# A nanobody against an S24 family peptidase from Desulfovibrio

The nanobody covered a surface of this Desulfovibrio S24 family peptidase built from strands, neighboring loops and a short helix, where hydrophobic side chains lay among charged ones. All structures and outcomes here were computed, and none was measured in an assay.

Target sequence: MTWPVVYTDEAPRPALSVSGRVPLPRAFLRPSLQVLRLRGQAMEPLLREGAYIGVDMEDLAPVSGRTYALFAPLEGVVVRQVFLDGPQQGYVLRAQSPDYPETFLDAALLQRRMLGRVVWTFQEV

Starting nanobody: QVQLQESGGGLVQPGGSLRLSCAASGSIAIFDILGWYRQPPGKQREWVATILSDDEANYADSVKGRFAISRDNAKNTVYLQMNDLKPEDTAVYYCNAWNQRGFSWGQGTQVTVSS

Predicted structure:
Amino acid sequence: MTWPVVYTDEAPRPALSVSGRVPLPRAFLRPSLQVLRLRGQAMEPLLREGAYIGVDMEDLAPVSGRTYALFAPLEGVVVRQVFLDGPQQGYVLRAQSPDYPETFLDAALLQRRMLGRVVWTFQEV
Amino acid sequence: QVQLQESGGGLVQPGGSLRLSCAASGSIAIFDILGWYRQPPGKQREWVATILSDDEANYADSVKGRFAISRDNAKNTVYLQMNDLKPEDTAVYYCNAWNQRGFSWGQGTQVTVSS
């Protein structure tokens, strides 16, 4: 079964568009699924640029330590681990790459930028 | 940045219907994903429906078969037809549009289904 993919590399401006479809096993499918193609190196080595990621758009309430797709105003769609920070009553967004600094978002701002949980990936290694 | 404004909310009895509209200040054809979300009283925002640039639509299980998302690119408007409304559909409804360059929310429209 094929599923639409949003690519970030198809226009002179960076635009997410449905330009292609990818065959997926039924086990990867759900009505809330959005497939993206990852850009950037922030999640290396876990996720490489060009990886396909499945995002569950119903899974919007962060669980500490899990990985989410979020919108960053200057970067577009990014992927980060999200950790609860109880003392600051918010969340720390952490890249896998040590070259990318952590950021902090309060709960309201996180919810405004949240796209959903990354539930699977496939990529060339 | 494209601005979004919802309208069409209101008070309705169970079993009734409403049609929500989301007017954009610019072209909606530039967005890869258009959608509707809702925030029930005292709960977090939850996904309702999305429509892609090729008009493929997907729905949350709780609204499937009762709600229909559509769009009119000529009018720069996204719609949510809500039928067979239930008390659990009570929420503020938000439209959302995004692509790589923009991720916009509307201000919300209240839908109240009173038994």

Numbering runs sequentially along each chain, without an antibody scheme. At the start, the binder's CDR3 set W98 and F103 against a hydrophobic patch formed by target L36, F71, V77 and L115. Framework W47 covered target P31, S32, M57 and E58, while D54 and E56 in CDR2 formed salt bridges with target R21. Each trial modified the best design so far and was compared with it.

## Trial 1

Changing D to N at position 32 and R to G at position 101 was predicted to be deleterious. Binder D32 in CDR1 had grazed target L16 and S17, and R101 in CDR3 had grazed target R13 and F71. The variant could not be placed reliably, which such faint contacts did not explain.

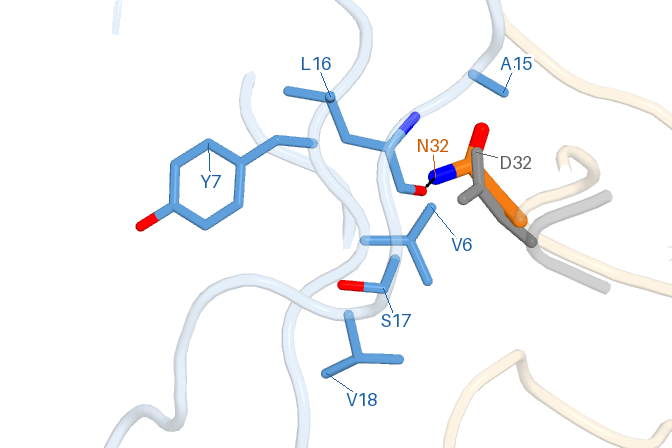
D to N at position 32 near target L16 and S17, with the old side chain gray, the new one orange and target residues blue. The close-ups each come from a single predicted structure, whose polar contacts are dashed; a bond that most other predictions lack is treated as absent in the text.

## Trial 2

N to W at position 58, with W to V at position 98, gave a large predicted loss. Binder N58 in CDR2 had only skimmed target W3 and P31, but W98 had rested against target L36, V77 and L115. No dependable pose emerged. Valine may have left that patch underfilled, though the added bulk at 58 could also have mattered.

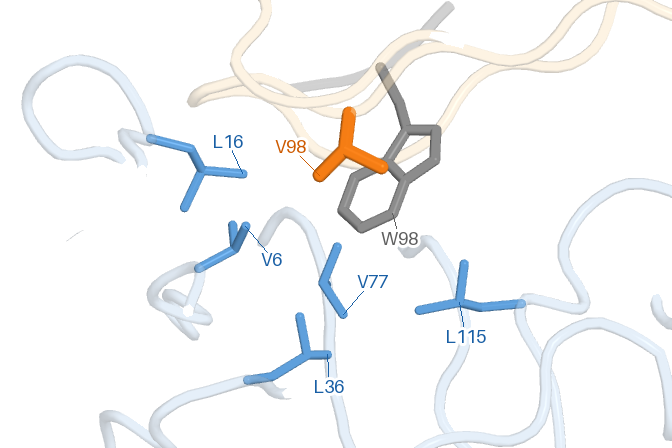
W to V at position 98, with target L36, V77 and L115.

## Trial 3

D to Y at position 54 and F to M at position 103 were together predicted to be beneficial. Binder position 54 traded its salt bridge to target R21 for a hydrogen bond to R13 and contact with S19 and G20. M103 kept phenylalanine's hydrophobic contacts with target F71 and L115, but not R113. Neither could be credited alone, and both were carried forward.

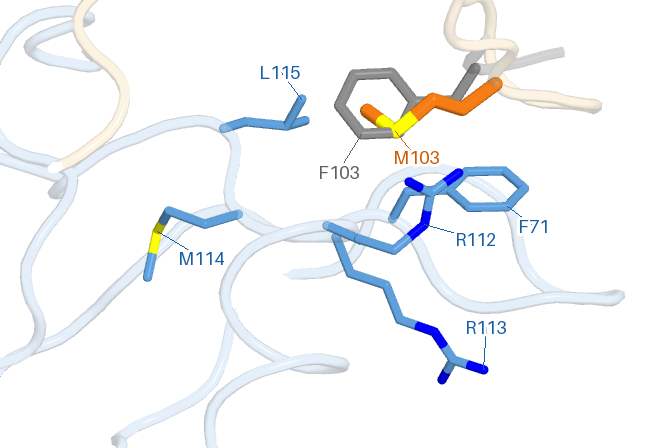
F to M at position 103, with target F71, R113 and L115.

## Trial 4

Replacing D with L at position 32 and Y with D at position 59 was predicted to be highly damaging. Binder D32 had lain against target V6, and Y59 in CDR2 had brushed target P31. With no trustworthy pose afterward, the cause stayed unclear.

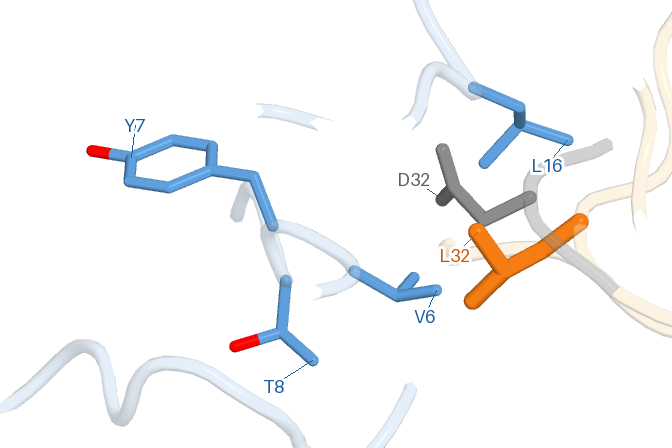
D to L at position 32, with target V6 and L16.

## Trial 5

N to S at position 58 was predicted to be helpful and was kept. Asparagine had skimmed target W3, P31 and L33, whereas serine made no lasting contact. Elsewhere, binder R45 gained a hydrogen bond to the target's Q111 backbone and the binder's D61 backbone bonded to target E58, although M103 left target L115. The smaller side chain may have let the framework settle closer.

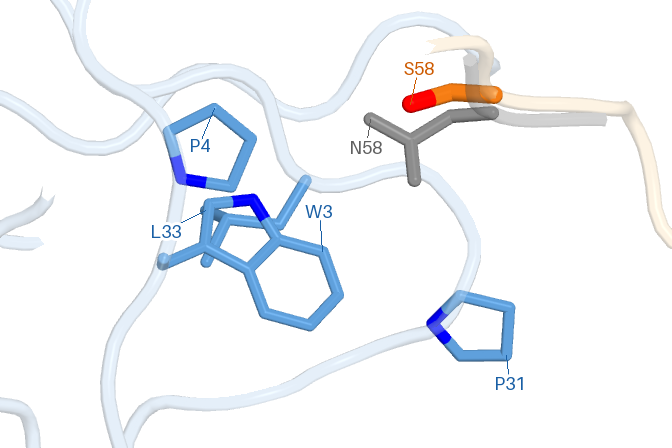
N to S at position 58, with target W3, P31 and L33.

## Trial 6

S back to N at position 58, with Q to E at position 100, was predicted to be strongly deleterious. Binder N58 again grazed target W3 and P31. Q100 in CDR3 had hydrogen-bonded to target T8 and the D9 backbone, while E100 merely lay against D9. Binder R45 also lost target Q111, and L52 lost target V6.

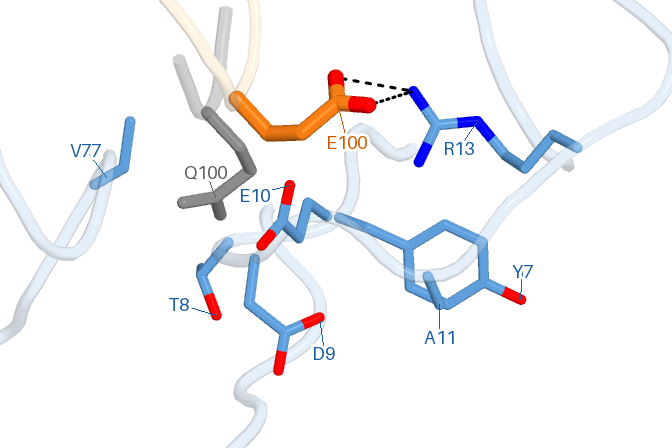
Q to E at position 100, with target T8 and D9.

## Trial 7

A large predicted loss followed L to D at position 52 with S to N at position 58. Binder L52 in CDR2 had covered target P4 and V6, but aspartate scarcely reached P4. N58 brushed target W3, and binder D61 lost its bond to target E58. A charge probably suited this nonpolar spot poorly, though undoing the earlier gain at 58 may have contributed.

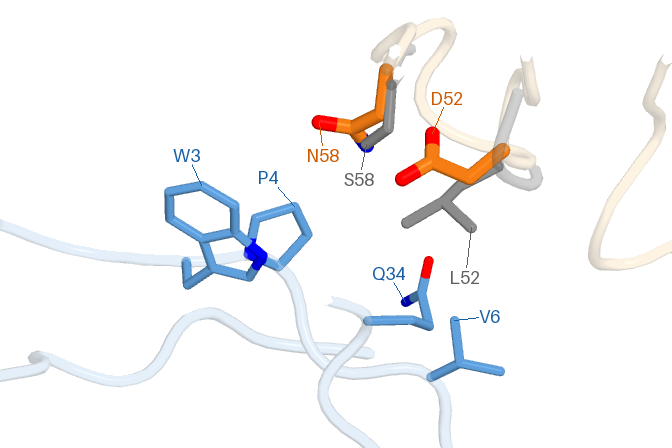
L to D at position 52 and S to N at position 58, with target W3, P4 and V6.

## Trial 8

Combining D to N at position 32 with I to L at position 33 was predicted to be very harmful. Both original CDR1 residues had contacted target V6, and I33 also met target Q34. As in the earlier trials that removed D32, the pose was unresolved, suggesting a role for this aspartate, though it was never changed alone.

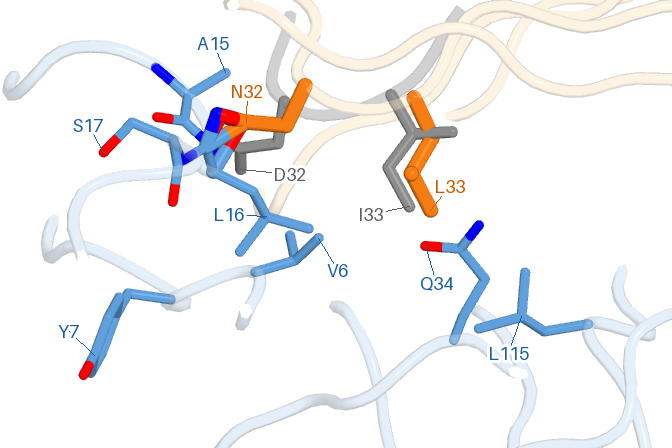
D to N at position 32 and I to L at position 33, with target V6 and Q34.

## Trial 9

I to L at position 33, paired with Q to E at position 100, was predicted to be damaging. The binder shifted, and its L33 left target V6 and only grazed Q34 and L115. E100 exchanged the bonds to target T8 and D9 for a salt bridge with R39 and a backbone bond with G76. These apparently did not offset the losses, which included CDR2 contacts with target P4, V6 and S19.

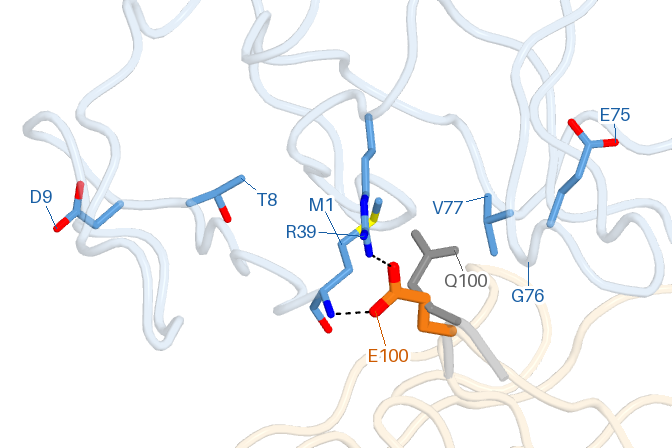
Q to E at position 100, with target T8, D9, R39 and G76.

## Trial 10

Y to F at position 54 and E to R at position 56 were predicted to be severely deleterious. Binder Y54 had hydrogen-bonded to the target backbone at V5 and G20, and E56 had paired with target R21. The variant had no credible placement. Removing the hydroxyl, facing arginine with arginine, or both could have been responsible.

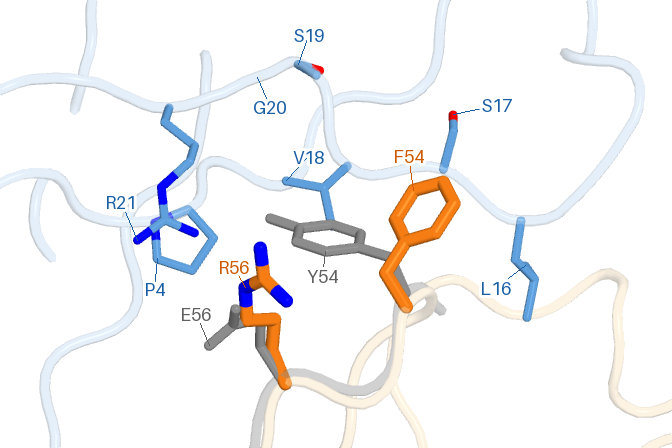
Y to F at position 54 and E to R at position 56, with target P4, G20 and R21.

## Trial 11

On its own, Q to E at position 100 brought a predicted loss. Glutamate still touched target T8 but lost glutamine's hydrogen bonds and put a negative charge near target D9. Binder R45 also lost contact with target Q111. A neutral amide, which can donate hydrogen bonds, seemed better suited to this acidic loop.

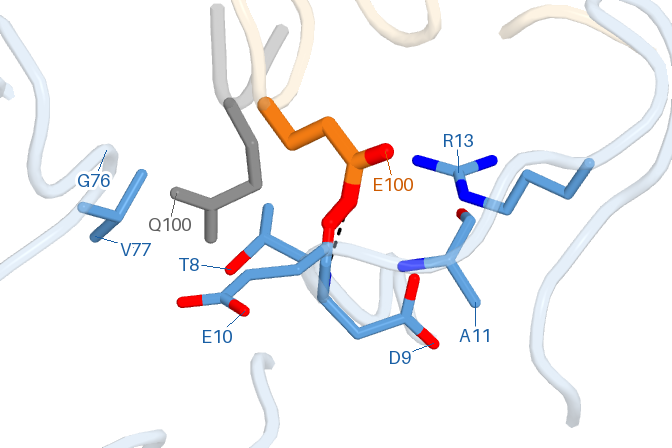
Q to E at position 100, with target T8, D9 and E10.

## Trial 12

F to M at position 31, with Q to R at position 100, was predicted to be very damaging. Binder F31 in CDR1 had hardly met target A15, while Q100 had bonded to target T8 and D9. No reliable pose remained. Arginine might seem a natural partner for D9, but it may have fitted less well than glutamine; the substitution at 31 left this uncertain.

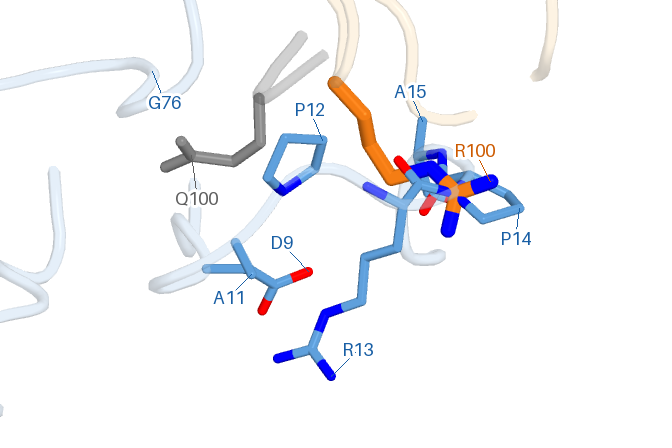
Q to R at position 100, laid onto the earlier design's pose, with target D9, R13 and A15.

## Trial 13

The single substitution of Y to W at position 54 was predicted to be strongly harmful. Tyrosine had lain along target V18 and S19 and bonded to the V5 and G20 backbone, whereas tryptophan only rested on G20. Binder R45 and D61 also lost contacts with target Q111 and E58. The larger ring, lacking a hydroxyl, probably could not reproduce tyrosine's fit.

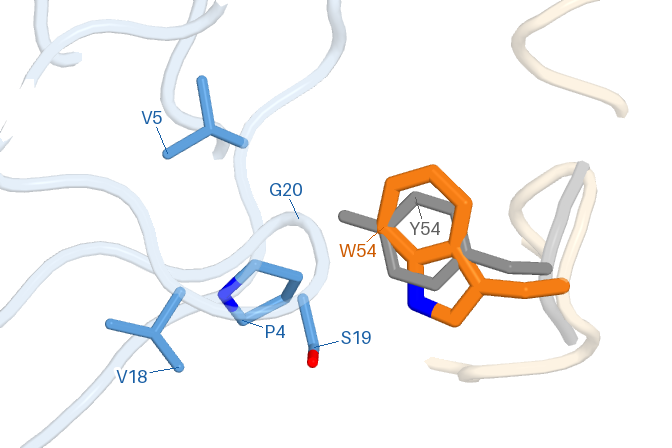
Y to W at position 54, with target V5, V18, S19 and G20.

## Trial 14

I to L at position 33 and G to L at position 102 yielded a predicted gain, and both were retained. Binder L33 held target Q34 but released V6, and L102 in CDR3 only brushed target F71, as glycine had. Binder Y54 moved its ring contact from target S19 to G20. These small differences did not explain the improvement.

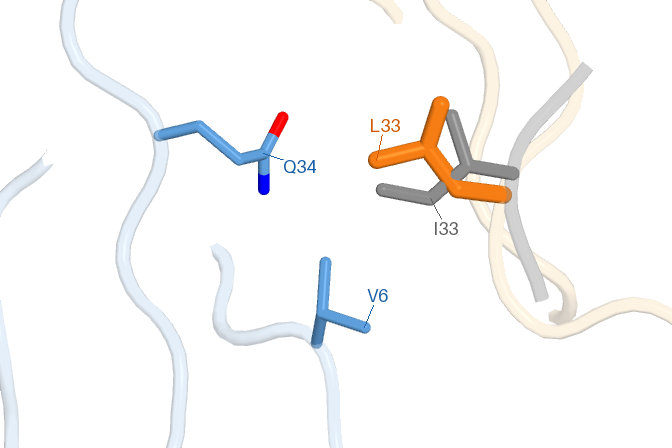
I to L at position 33, with target V6 and Q34.

## Trial 15

L to P at position 52, alongside R to K at position 101, was predicted to be highly deleterious. Proline lost leucine's contact with target V6, and lysine only skimmed target D9 and F71. The binder moved, its L33 leaving target Q34 for M57 and its Y54 losing target G20. Proline's constrained backbone may have distorted CDR2.

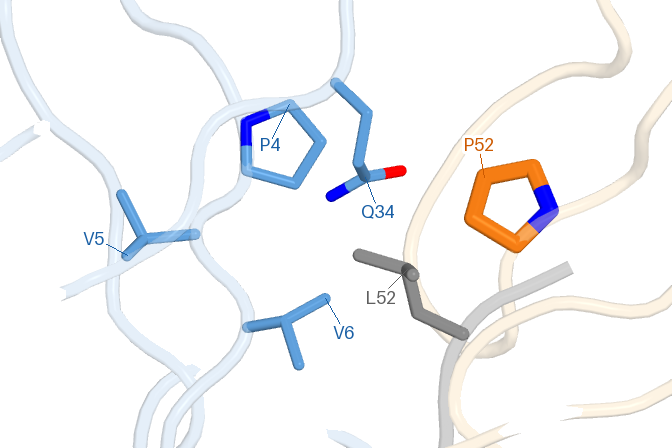
L to P at position 52, with target P4, V6 and Q34.

## Trial 16

L to T at position 33 and L to Y at position 52 were predicted to be advantageous, and both were adopted. Binder T33 now hydrogen-bonded to target Q34. Y52 left target V6 to lie against L33, Q34 and M57, bonding to that leucine's backbone. In the shifted pose, binder T50 reached target M57 and S58 bonded to the P31 backbone, while Y54 lost target G20 and E56 lost R21. The new hydroxyls plausibly suited this partly polar strand, though their contributions were not separated.

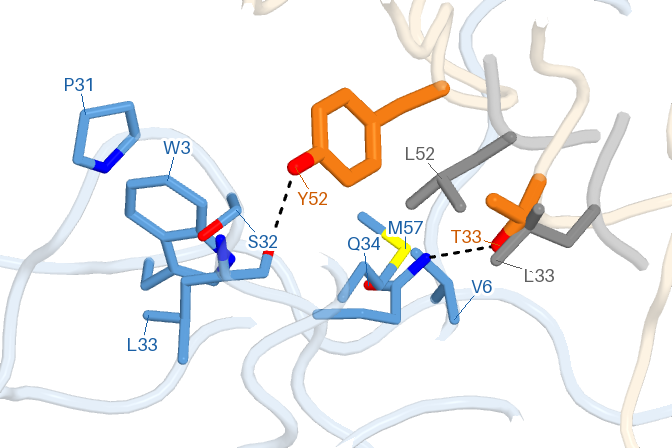
L to Y at position 52 and L to T at position 33, with target L33, Q34 and M57.

## Trial 17

T to Y at position 50 produced a large predicted loss. Threonine in CDR2 had touched target M57, while tyrosine met S32 and Q34 and bonded to the target backbone at P31 and L33. Binder Y52, however, lost that L33 bond and its M57 contact, and R45 lost contact with target Q111. The new ring seemed to displace its neighbor.

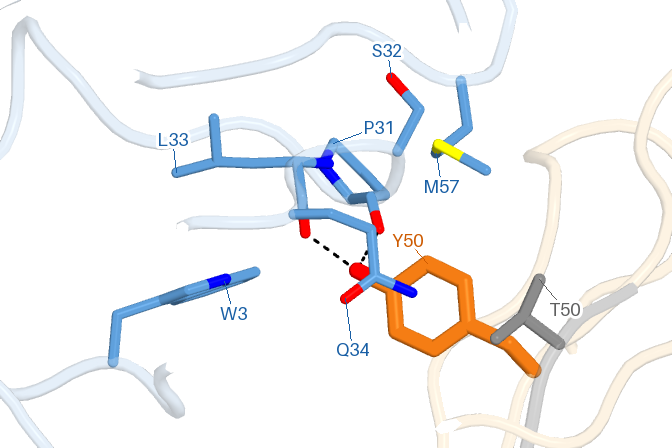
T to Y at position 50, with target P31, L33, Q34 and M57.

## Trial 18

S to T at position 53 and N to T at position 99 were predicted to be very harmful. Binder S53 in CDR2 had hydrogen-bonded to the target backbone at L16 and S17, but threonine held no stable contact. Position 99 in CDR3 stayed marginal near target V77, while binder T50 and Y52 both left target M57. The extra methyl at 53 may have hindered a close approach, though it was not tested alone.

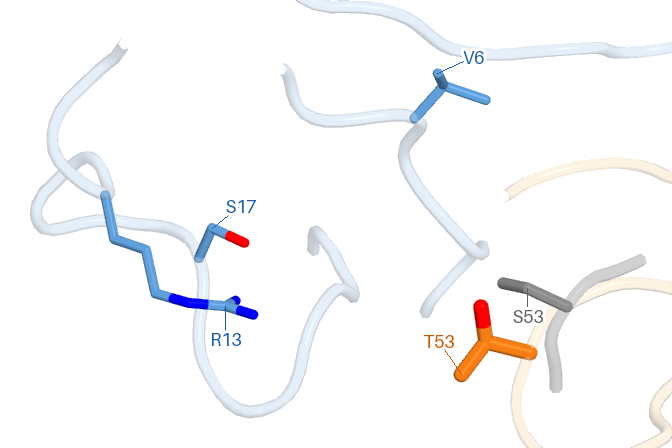
S to T at position 53, with target V6, R13 and S17.

## What the predictions favor

The best design came from trial 16 and combined T33, Y52, Y54, S58, L102 and M103. It had a confidently modelled interface and a large predicted gain over the start.

Final nanobody: QVQLQESGGGLVQPGGSLRLSCAASGSIAIFDTLGWYRQPPGKQREWVATIYSYDEASYADSVKGRFAISRDNAKNTVYLQMNDLKPEDTAVYYCNAWNQRLMSWGQGTQVTVSS

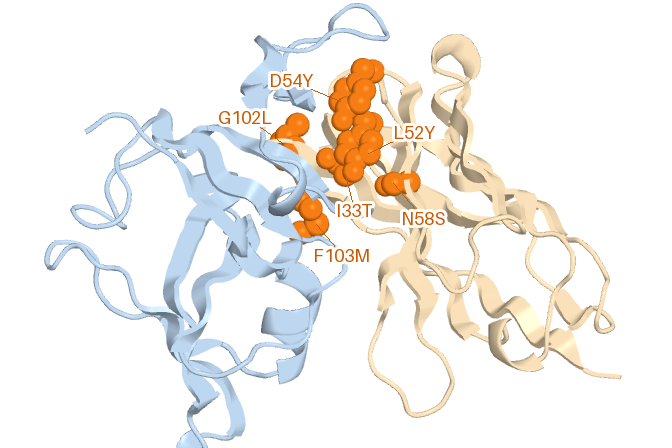
The final complex, with the target pale blue, the binder pale orange and side chains that differ from the start as orange spheres.

The predictions favored hydrophobic side chains over the target's nonpolar patch, with binder W98 against L36, V77 and L115, and M103 against F71. The framework supported them, with Y37 at target L60, W47 around target P31 and M57, and R45 and W105 at the target's Q111 and R112.

Around target P31 to Q34 and M57, they favored one tyrosine, at binder position 52, among small hydroxyl-bearing residues at 33, 50 and 58. The target's N-terminal stretch was served by binder Y54 against P4, L16 and V18, S53 bonding to the backbone, D32 pairing with R13, and neutral Q100 beside T8.

The clearest things to avoid, each tested alone, were tyrosine at binder position 50, tryptophan at 54 and glutamate at 100, and serine was preferred to asparagine at 58. Paired substitutions also cautioned, less firmly, against replacing D32, S53 or W98, or placing aspartate or proline at 52.